# Tuning a minibinder against bacterial dihydrofolate reductase

Target, bacterial dihydrofolate reductase: MIVTFVVAAAANNAIGKDNQLLWHLPTDLKHFKTITSGHTIIMGRKTFDSMGKPLPNRRNIIITRNQDLKIDGATVTQSLDQALELCNDEAEVFVIGGAEIYKAALDRTDKIYLTRVHKSFEGDAYFPDLDPEKWTEVAREDHAADEKNSLDFSFITLESK

Starting binder: QKKLDLDLSDAKNFDEADKKLIKLFNKAGITYMSYISFEENPDSIKDEKLKKEVQKAIKKIEAFKAKKKRNQ

Structure prediction before any mutation:
């Protein structure tokens, strides 16, 4: 089983601020859907609360310390270890945030699908700095701003060495 | 009172239109993850009025961008 992050991060690694939308990149919304559909997604409670509802066509696993929480259409777990144990028979699983979950899972992560938004934003949640001795960029697709997407961004695939 | 009336009449380019959409959605509590959820399932917004207003705003910015491209 490989553990893969899916994340969109600003040039300064900001991934969120006060539950606000920082950018409008429709192409990245489609990219996220393409990568994760048909697979398991693992997320923290704050990320799920932002979604409001489990994403369709995916196994949704939420990590929270609240033992009494039940969510229709999702699996609730109390730790990253418990979440990953439920995925033992799967080839690849996706961690989709938030910042606390990325930090907790980074040492177990084999691959990162990173959307780099080429602008800095003020944030209160950040993607962790990646050790360049541990992570290798294996693919990159650069996108200039266009009619759909008003910012430059890149789809970057990183693999652990 | 209209909560999500996206006004693009004075937007000069795609970036100004996006900034107006971002401001409107943030006023309505729409985040990046809720937008992802909505794009895949509009019923992720349970308030029917809000759902319709979000759909209308998205259609309006798409129409603006298509018209602006044709006039460029």
């Amino acid at each position: 089983m490989i553990v893969t992050f899916v994340v969109a991060a600003a040039a300064n690694n900001a991934i969120g601020k006060d539950n606000q939308l920082l950018w409008h990149l429709p192409t990245d919304l489609k990219h996220f859907k393409t990568i994760t559909s048909g697979h398991t997604i693992i997320m923290g409670r704050k990320t799920f609360d932002s979604m409001g509802k489990p994403l369709p066509n995916r196994r949704n696993i939420i990590i929270t310390r609240n033992q009494d929480l039940k969510i229709d259409g999702a699996t609730v777990t109390q730790s990253l270890d418990q979440a990953l144990e439920l995925c033992n028979d799967e080839a690849e699983v996706f961690v989709i945030g938030g910042a606390e979950i990325y930090k907790a899972a980074l040492d177990r992560t084999d691959k990162i699908y990173l959307t780099r938004v080429h602008k800095s934003f003020e944030g209160d949640a950040y993607f962790p700095d990646l050790d360049p001795e541990k992570w290798t960029e294996v693919a990159r697709e650069d996108h200039a701003a266009d009619e759909k997407n008003s910012l430059d961004f890149s789809f970057i695939t990183l693999e652990s060495k | 009172q209209k909560k999500l009336d996206l006004d693009l009449s004075d937007a000069k380019n795609f970036d100004e239109a996006d900034k107006k959409l971002i401001k409107l959605f943030n006023k309505a509590g729409i985040t990046y993850m809720s937008y992802i959820s909505f794009e895949e399932n509009p019923d992720s917004i349970k308030d029917e009025k809000l759902k319709k207003e979000v759909q209308k705003a998205i259609k309006k910015i798409e129409a603006f961008k298509a018209k602006k491209k044709r006039n460029q």

All structures and outcomes here come from predicting each complex and evaluating its interface by computer, and none is measured.

## Helix 2 and the surface around target L29 and M51

The first mutant is Y35Q+E40I, with the starting binder as the template. In helix 2, binder Y35 lies against target L21, H24 and L29 and hydrogen bonds to that histidine, while binder E40 contacts target K33 and P56 and forms a salt bridge with R58.

The pair underperforms badly in silico, and no reliable binding pose emerges. Losing an aromatic ring and a charge pair could remove two anchors at once, but their effects can't be separated.

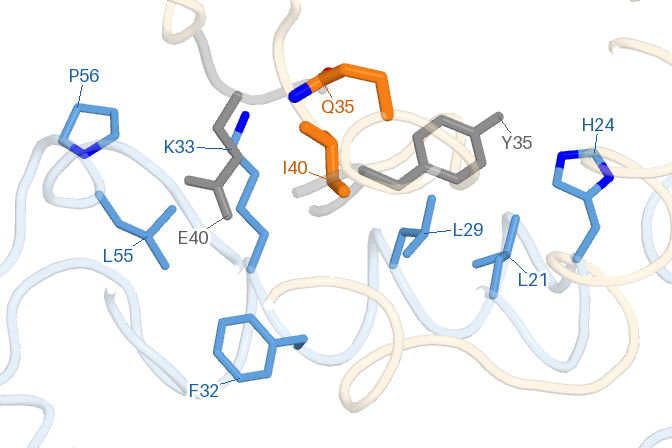
Y35Q+E40I overlaid on the template's pose, with old side chains gray, new ones orange, and target residues, including H24, L29 and K33, blue. These views use one predicted model apiece and draw its polar contacts as dashes; some don't hold up in repeat predictions, and the text doesn't count them.

Next is I36L+E40Q. Binder I36 sits in a hydrophobic patch of target L29, F32 and L55, one helical turn from the salt bridge made by binder E40.

The modelled interface improves, and this becomes the template. Binder L36 keeps the same partners, and Q40 hydrogen bonds to target R58 while still contacting K33 and P56. Binder S34 gains a hydrogen bond to the target S50 backbone, and binder S44 leaves target K53. The salt bridge appears dispensable, though either mutation could supply the gain.

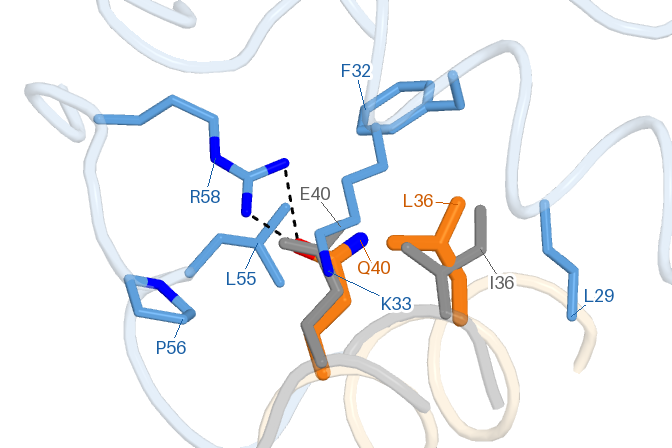
I36L+E40Q beside target L29, F32, L55 and R58.

I30W+M33S+Y35N+K65H reaches across the site. Binder I30 grazes target Q20 and L21, binder M33 rests on target T47 and M51, and binder Y35 bridges target L21, H24 and L29. In helix 3, binder K65 hydrogen bonds to the backbone of target E147 and K148.

The calculation strongly disfavors this mutant and cannot place it with confidence. Shrinking two large helix 2 side chains into polar ones plausibly costs packing, but the other mutations may contribute.

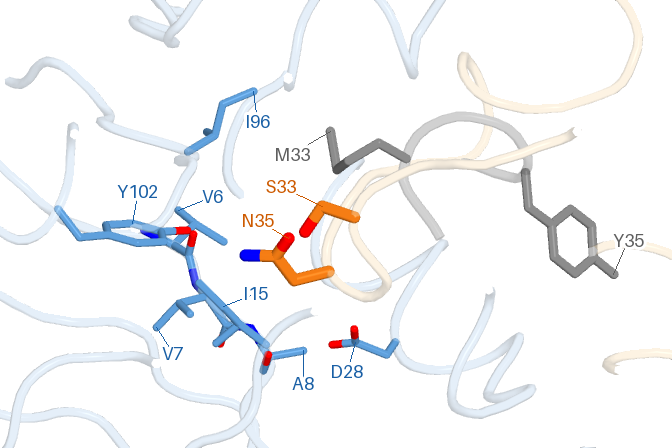
M33S and Y35N superimposed on the template's pose, with target residues including I15, D28 and I96.

M33P alone replaces the binder methionine that reaches target T47 and M51 from near the start of helix 2.

It ranks worse than the template. The proline contacts target S50 instead, probably because its compact ring cannot reach the surface covered by a long, flexible methionine.

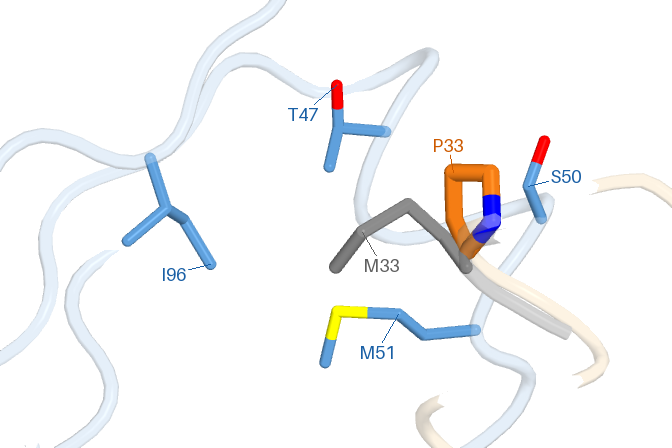
M33P near target T47, S50, M51 and I96.

E39M changes a helix 2 glutamate that only brushes target L29.

The ranking is essentially unchanged, so the template stays. Methionine makes the same marginal contact, and binder Y32 loses its packing against target W23. Added hydrophobicity presumably earns little when it isn't buried.

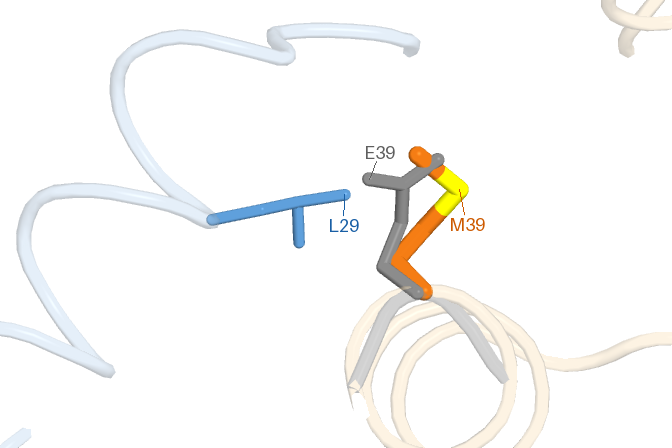
E39M next to target L29.

## Helix 1, the start of helix 2 and the target loops

In helix 1, D15L replaces an aspartate lying just within reach of target S150.

The calculation has no real preference, and the mutation is not kept. Leucine does settle against target S150, but a small polar serine likely offers it little hydrophobic surface.

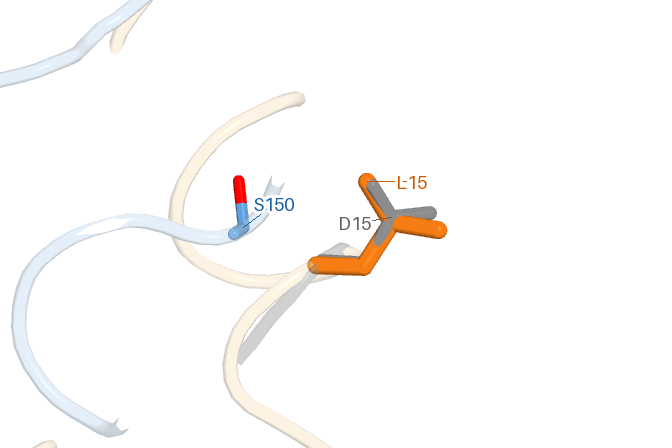
D15L next to target S150.

Y32A+M33P alters neighbors at the start of helix 2. Binder Y32 contacts target L21, W23 and L29 and hydrogen bonds to D28, while binder M33 covers target T47 and M51.

Here the modelled interface deteriorates. The alanine retains only target L21, and the proline touches target S50. Binder E39 gains target L29, but binder S34, L36 and K65 lose contacts with target S50, L55 and E147, respectively. Since M33P is unfavorable alone, this says little about the alanine.

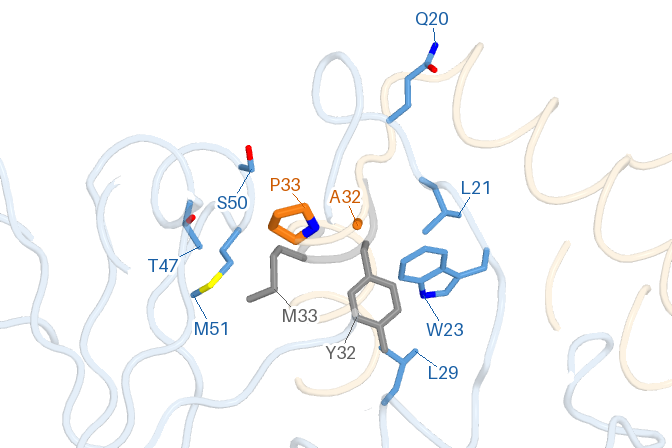
Y32A+M33P among target L21, W23, L29, T47, S50 and M51.

I22Y+N26Q enlarges two helix 1 residues. Binder I22 nestles against target L21, W23 and H24, and binder N26 touches target Q20 and hydrogen bonds to the target L21 backbone.

This mutant ranks far worse, with no trustworthy pose. The fit against this loop may be too close for an aromatic ring, or the longer amide may miss its backbone partner.

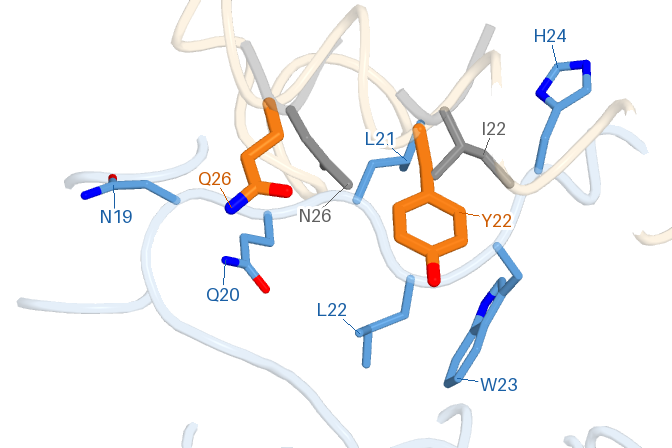
I22Y+N26Q along the target loop from N19 to H24.

D15L+Y32A combines two mutations already seen. Binder D15 skims target S150, and binder Y32 engages target L21, W23, D28 and L29.

The combination outperforms the template in silico and replaces it. Binder L15 packs against target S150, while binder A32 hardly reaches target Q20 and L21. Binder M33 picks up target S50 and binder E39 picks up target L29, although binder S34 loses its hydrogen bond.

Because D15L alone is neutral, Y32A appears to drive the gain, at least alongside that leucine. Removing the bulky ring may let helix 2 settle differently. A residue with many contacts is not necessarily the best occupant of its position.

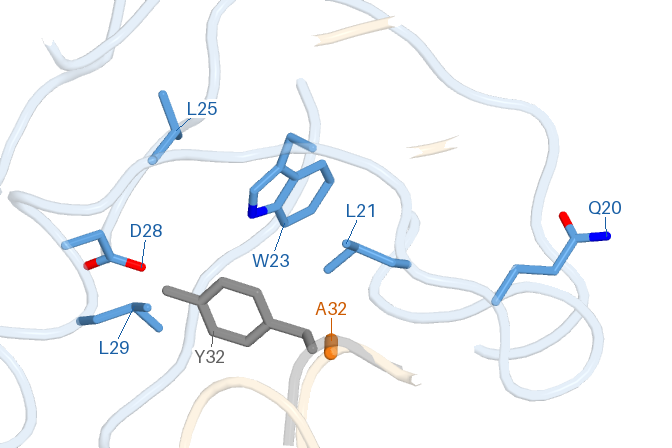
Y32A with target Q20, L21, W23, D28 and L29.

## Helix 3 and the loops flanking helix 2

I61L swaps isomers at a helix 3 position in faint contact with target H24.

The calculation favors it, and it joins the template. Leucine is just as peripheral to target H24, so the contacts don't explain the gain. Its greater helix propensity or its packing within the binder might.

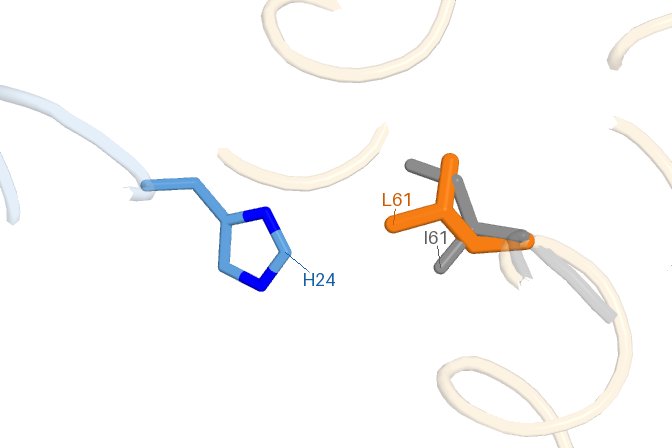
I61L near target H24.

I30N puts a polar side chain in the loop before helix 2, where the isoleucine only grazes target L21.

The modelled interface deteriorates sharply, leaving no dependable pose. So slight a contact can't account for that. The isoleucine may support the binder's own fold, which would also fit the earlier mutant containing I30W.

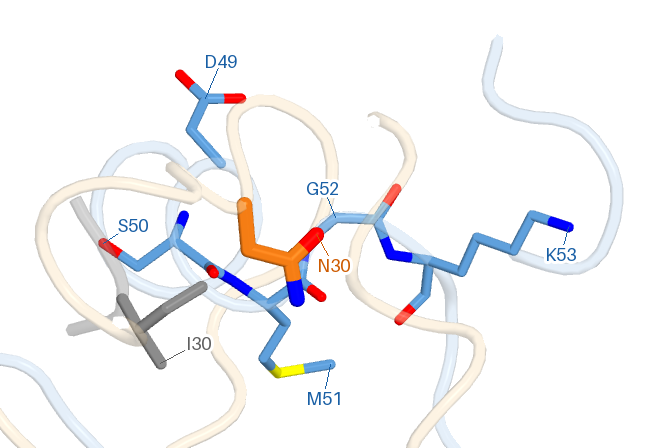
I30N placed on the template's pose, with target D49 through K53.

L36F+E39L+Q40E+N41D reworks the end of helix 2 and the following loop. Binder L36 contacts target L29, F32 and L55, and binder E39 also leans on target L29. Binder Q40 touches target K33 and hydrogen bonds to R58, and binder N41 rests on target P56.

Together they underperform in silico. Binder F36 adds target K33, and binder E40 and D41 form salt bridges with target R58 and K53. However, binder L39 scarcely reaches target L29, binder S37 loses packing against target M51, and binder D43 loses a backbone hydrogen bond to target K53. Exposed salt bridges often barely repay the cost of shedding water, so they may not offset these losses.

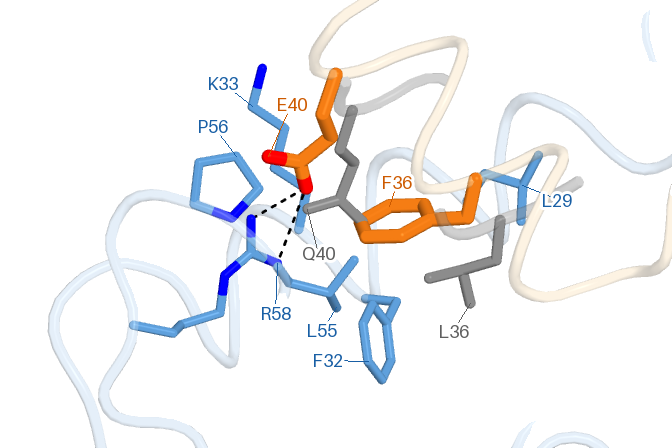
L36F and Q40E facing target L29, F32, K33, L55, P56 and R58.

## The flanks near target D146 and K53

F14R+I22Y+A32D+Q40T spans helices 1 and 2. Binder F14 lies across target D146 and E147, and binder I22 against target L21, W23 and H24. Binder A32 now touches target L21, and binder Q40 engages target K33 and R58.

The mutant is heavily disfavored, and its placement is uncertain. I22Y again appears in a mutant without a credible pose, which makes it suspect, but two new charges at packing positions and a shorter residue 40 could also be responsible.

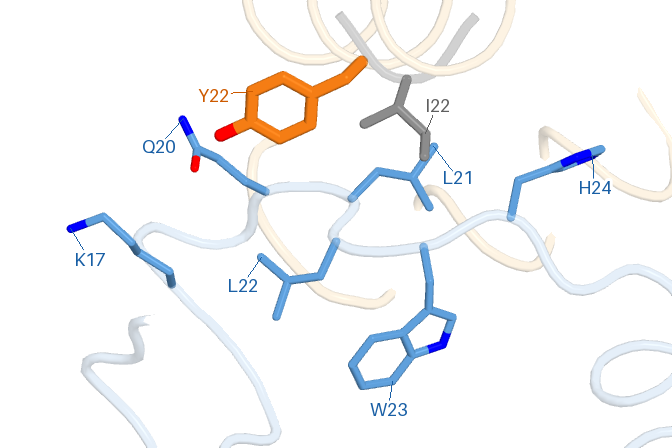
I22Y overlaid on the template's pose, near target Q20, L21, W23 and H24.

F14Y+S44Q adds a hydroxyl to the binder ring that covers target D146 and E147, and lengthens a loop serine that skirts target M51, G52 and K53.

Modest as these changes look, the mutant ranks far worse and has no convincing pose. The hydroxyl may lack room or a partner, or glutamine may crowd the target loop. Neither is tested alone.

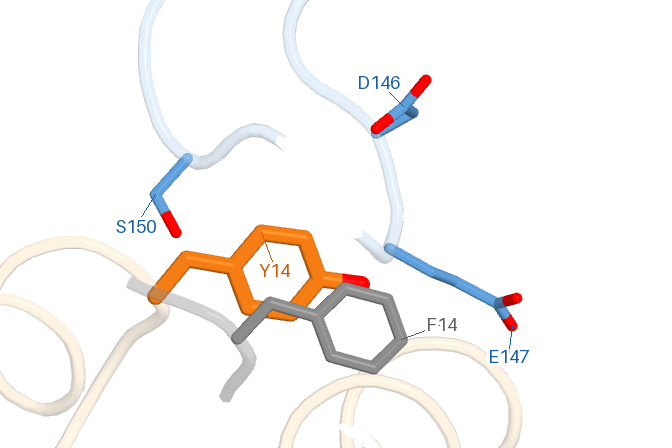
F14Y beside target D146, E147 and S150.

D18R+E39K reverses two charges. Binder D18 both contacts and hydrogen bonds to target H24 and S150, and binder E39 lies against target L29.

It underperforms by a wide margin in silico, with no well-defined complex. A likely cause is that a long, positive arginine cannot copy the short aspartate's bridge between two target loops, though the lysine may share the blame.

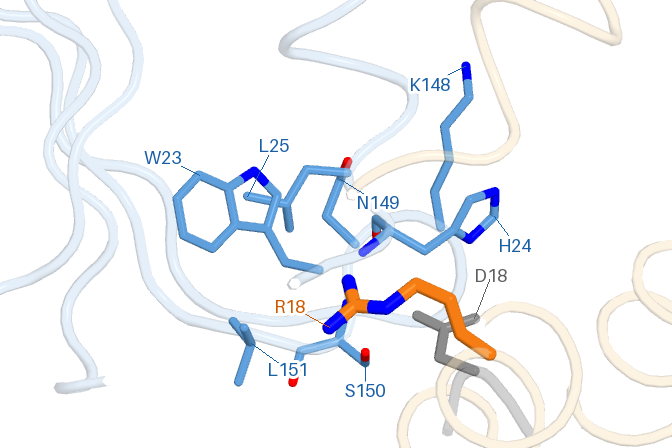
D18R superimposed on the template's pose, with target residues including H24, K148 and S150.

Q40I+S44W makes two polar positions hydrophobic. Binder Q40 contacts target K33 and hydrogen bonds to R58, while binder S44 sits at the fringe of target M51, G52 and K53.

The modelled interface deteriorates greatly. Isoleucine meets target F32, K33 and L55, and tryptophan covers target K53, L55 and P56. But the hydrogen bond to target R58 disappears, and binder L36 and S37 lose their packing against target L55 and M51. The new side chains seem to compete with existing contacts while depriving the arginine of a partner.

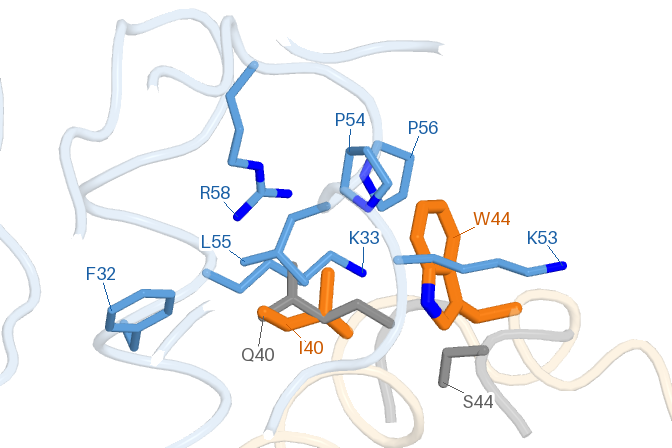
Q40I+S44W against target F32, K33, K53, L55, P56 and R58.

K19E+S34M+S37A+N41D involves both flanks. Binder K19 sits near the like charge of target K119, and binder S34 shares a backbone-to-backbone hydrogen bond with target S50. Binder S37 touches target M51 and hydrogen bonds to its backbone, and binder N41 contacts target P56.

This set ranks better, and all four mutations enter the template. Binder E19, M34 and A37 make only glancing contacts, and D41 stays on target P56. Meanwhile, binder T31 gains packing against target S50 and a hydrogen bond to its backbone. Relief of charge repulsion could help, as could replacing two serines with better helix formers, but no single mutation can claim the credit.

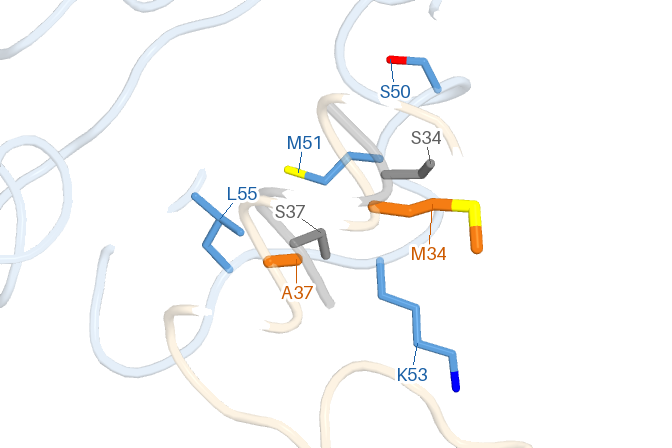
S34M and S37A near target S50, M51, K53 and L55.

S44T adds a methyl group to the binder loop serine, which now just brushes target K53.

It ranks about level with the template and is not carried forward. Threonine only skims target M51 and K53, so the methyl probably buries very little.

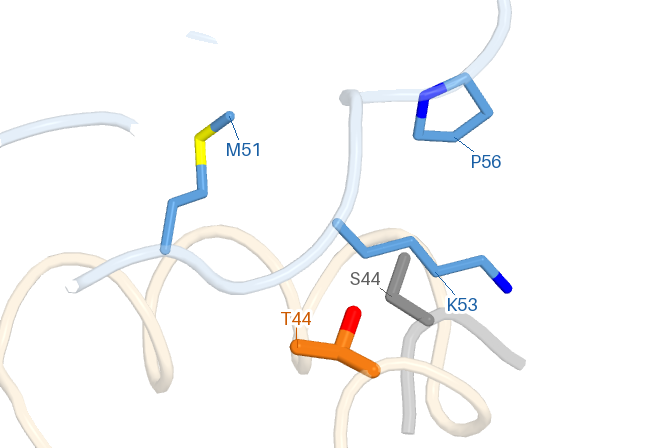
S44T near target M51, K53 and P56.

E39M+S44T pairs that change beside target K53 with replacement of the binder glutamate resting on target L29.

The calculation strongly disfavors the pair. The pose shifts: methionine finds no stable target contact, and threonine moves onto target P56. Over in helix 1, binder F14 loses target D146, and binder D18 loses its hydrogen bond to target H24 and its packing against S150.

Each mutation is neutral alone, but that result for E39M comes from an earlier template, where the glutamate hardly touches the target. Either the glutamate now matters more or the two mutations interact, so neutrality can't be assumed to transfer between backgrounds.

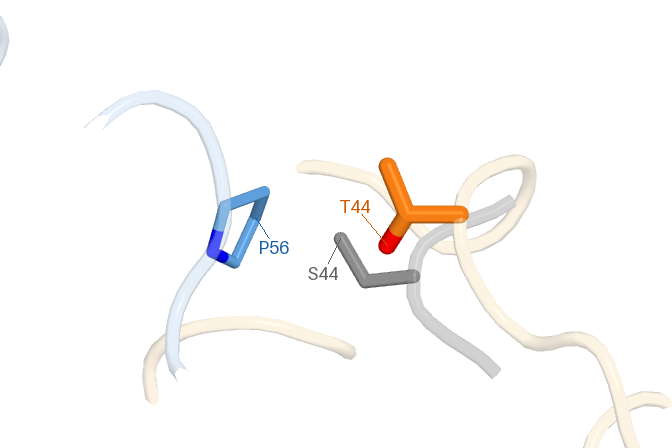
S44T by target P56, with the template laid onto the mutant's pose.

## What this target wants from a binder

The best design carries D15L+K19E+Y32A+S34M+I36L+S37A+E40Q+N41D+I61L and ranks far better than the starting binder, with a confidently predicted interface.

Final binder: QKKLDLDLSDAKNFLEADEKLIKLFNKAGITAMMYLAFEQDPDSIKDEKLKKEVQKAIKKLEAFKAKKKRNQ

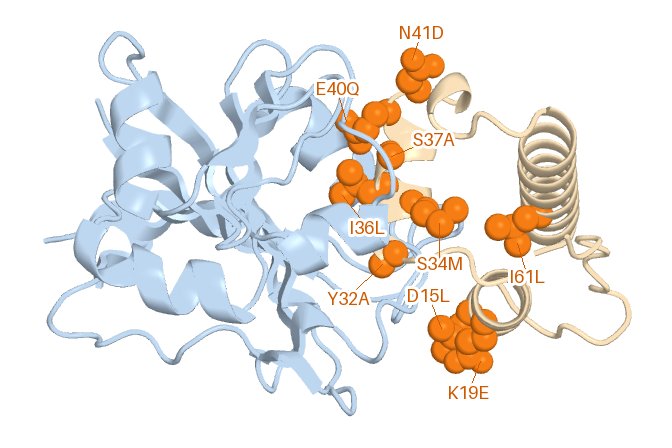
The final complex, with the target pale blue, the binder pale orange and side chains that differ from the start as orange spheres.

The predictions favor a binder that holds the target loop around L21 and H24 from two helices. Binder L21, I22 and F25 supply hydrophobic packing, N26 offers an amide to the target backbone, and binder Y35 adds a ring that also hydrogen bonds. A short, acidic binder D18 links target H24 to S150, while binder F14, K65 and K69 engage the target loop around E147. Support for these residues comes from modelled contacts and, for some, combined mutations, so their individual importance is uncertain.

Along helix 2, the calculations prefer a small residue at binder position 32, a flexible methionine at 33, and an aliphatic side chain at 36 facing target L29, F32 and L55. They favor keeping glutamate at binder position 39 and a polar partner for target R58 at 40. Binder I30 and L61 matter despite minimal target contact, and avoiding a positive charge near target K119 may help.

The predictions argue against asparagine at binder position 30 and proline at 33. More tentatively, they disfavor extra bulk at 14, 22 and 44, charge reversal at 18, loss of the ring at 35 and isoleucine at 40. New salt bridges or hydrophobic contacts are not enough to raise predicted affinity, particularly when they cost packing the binder already has.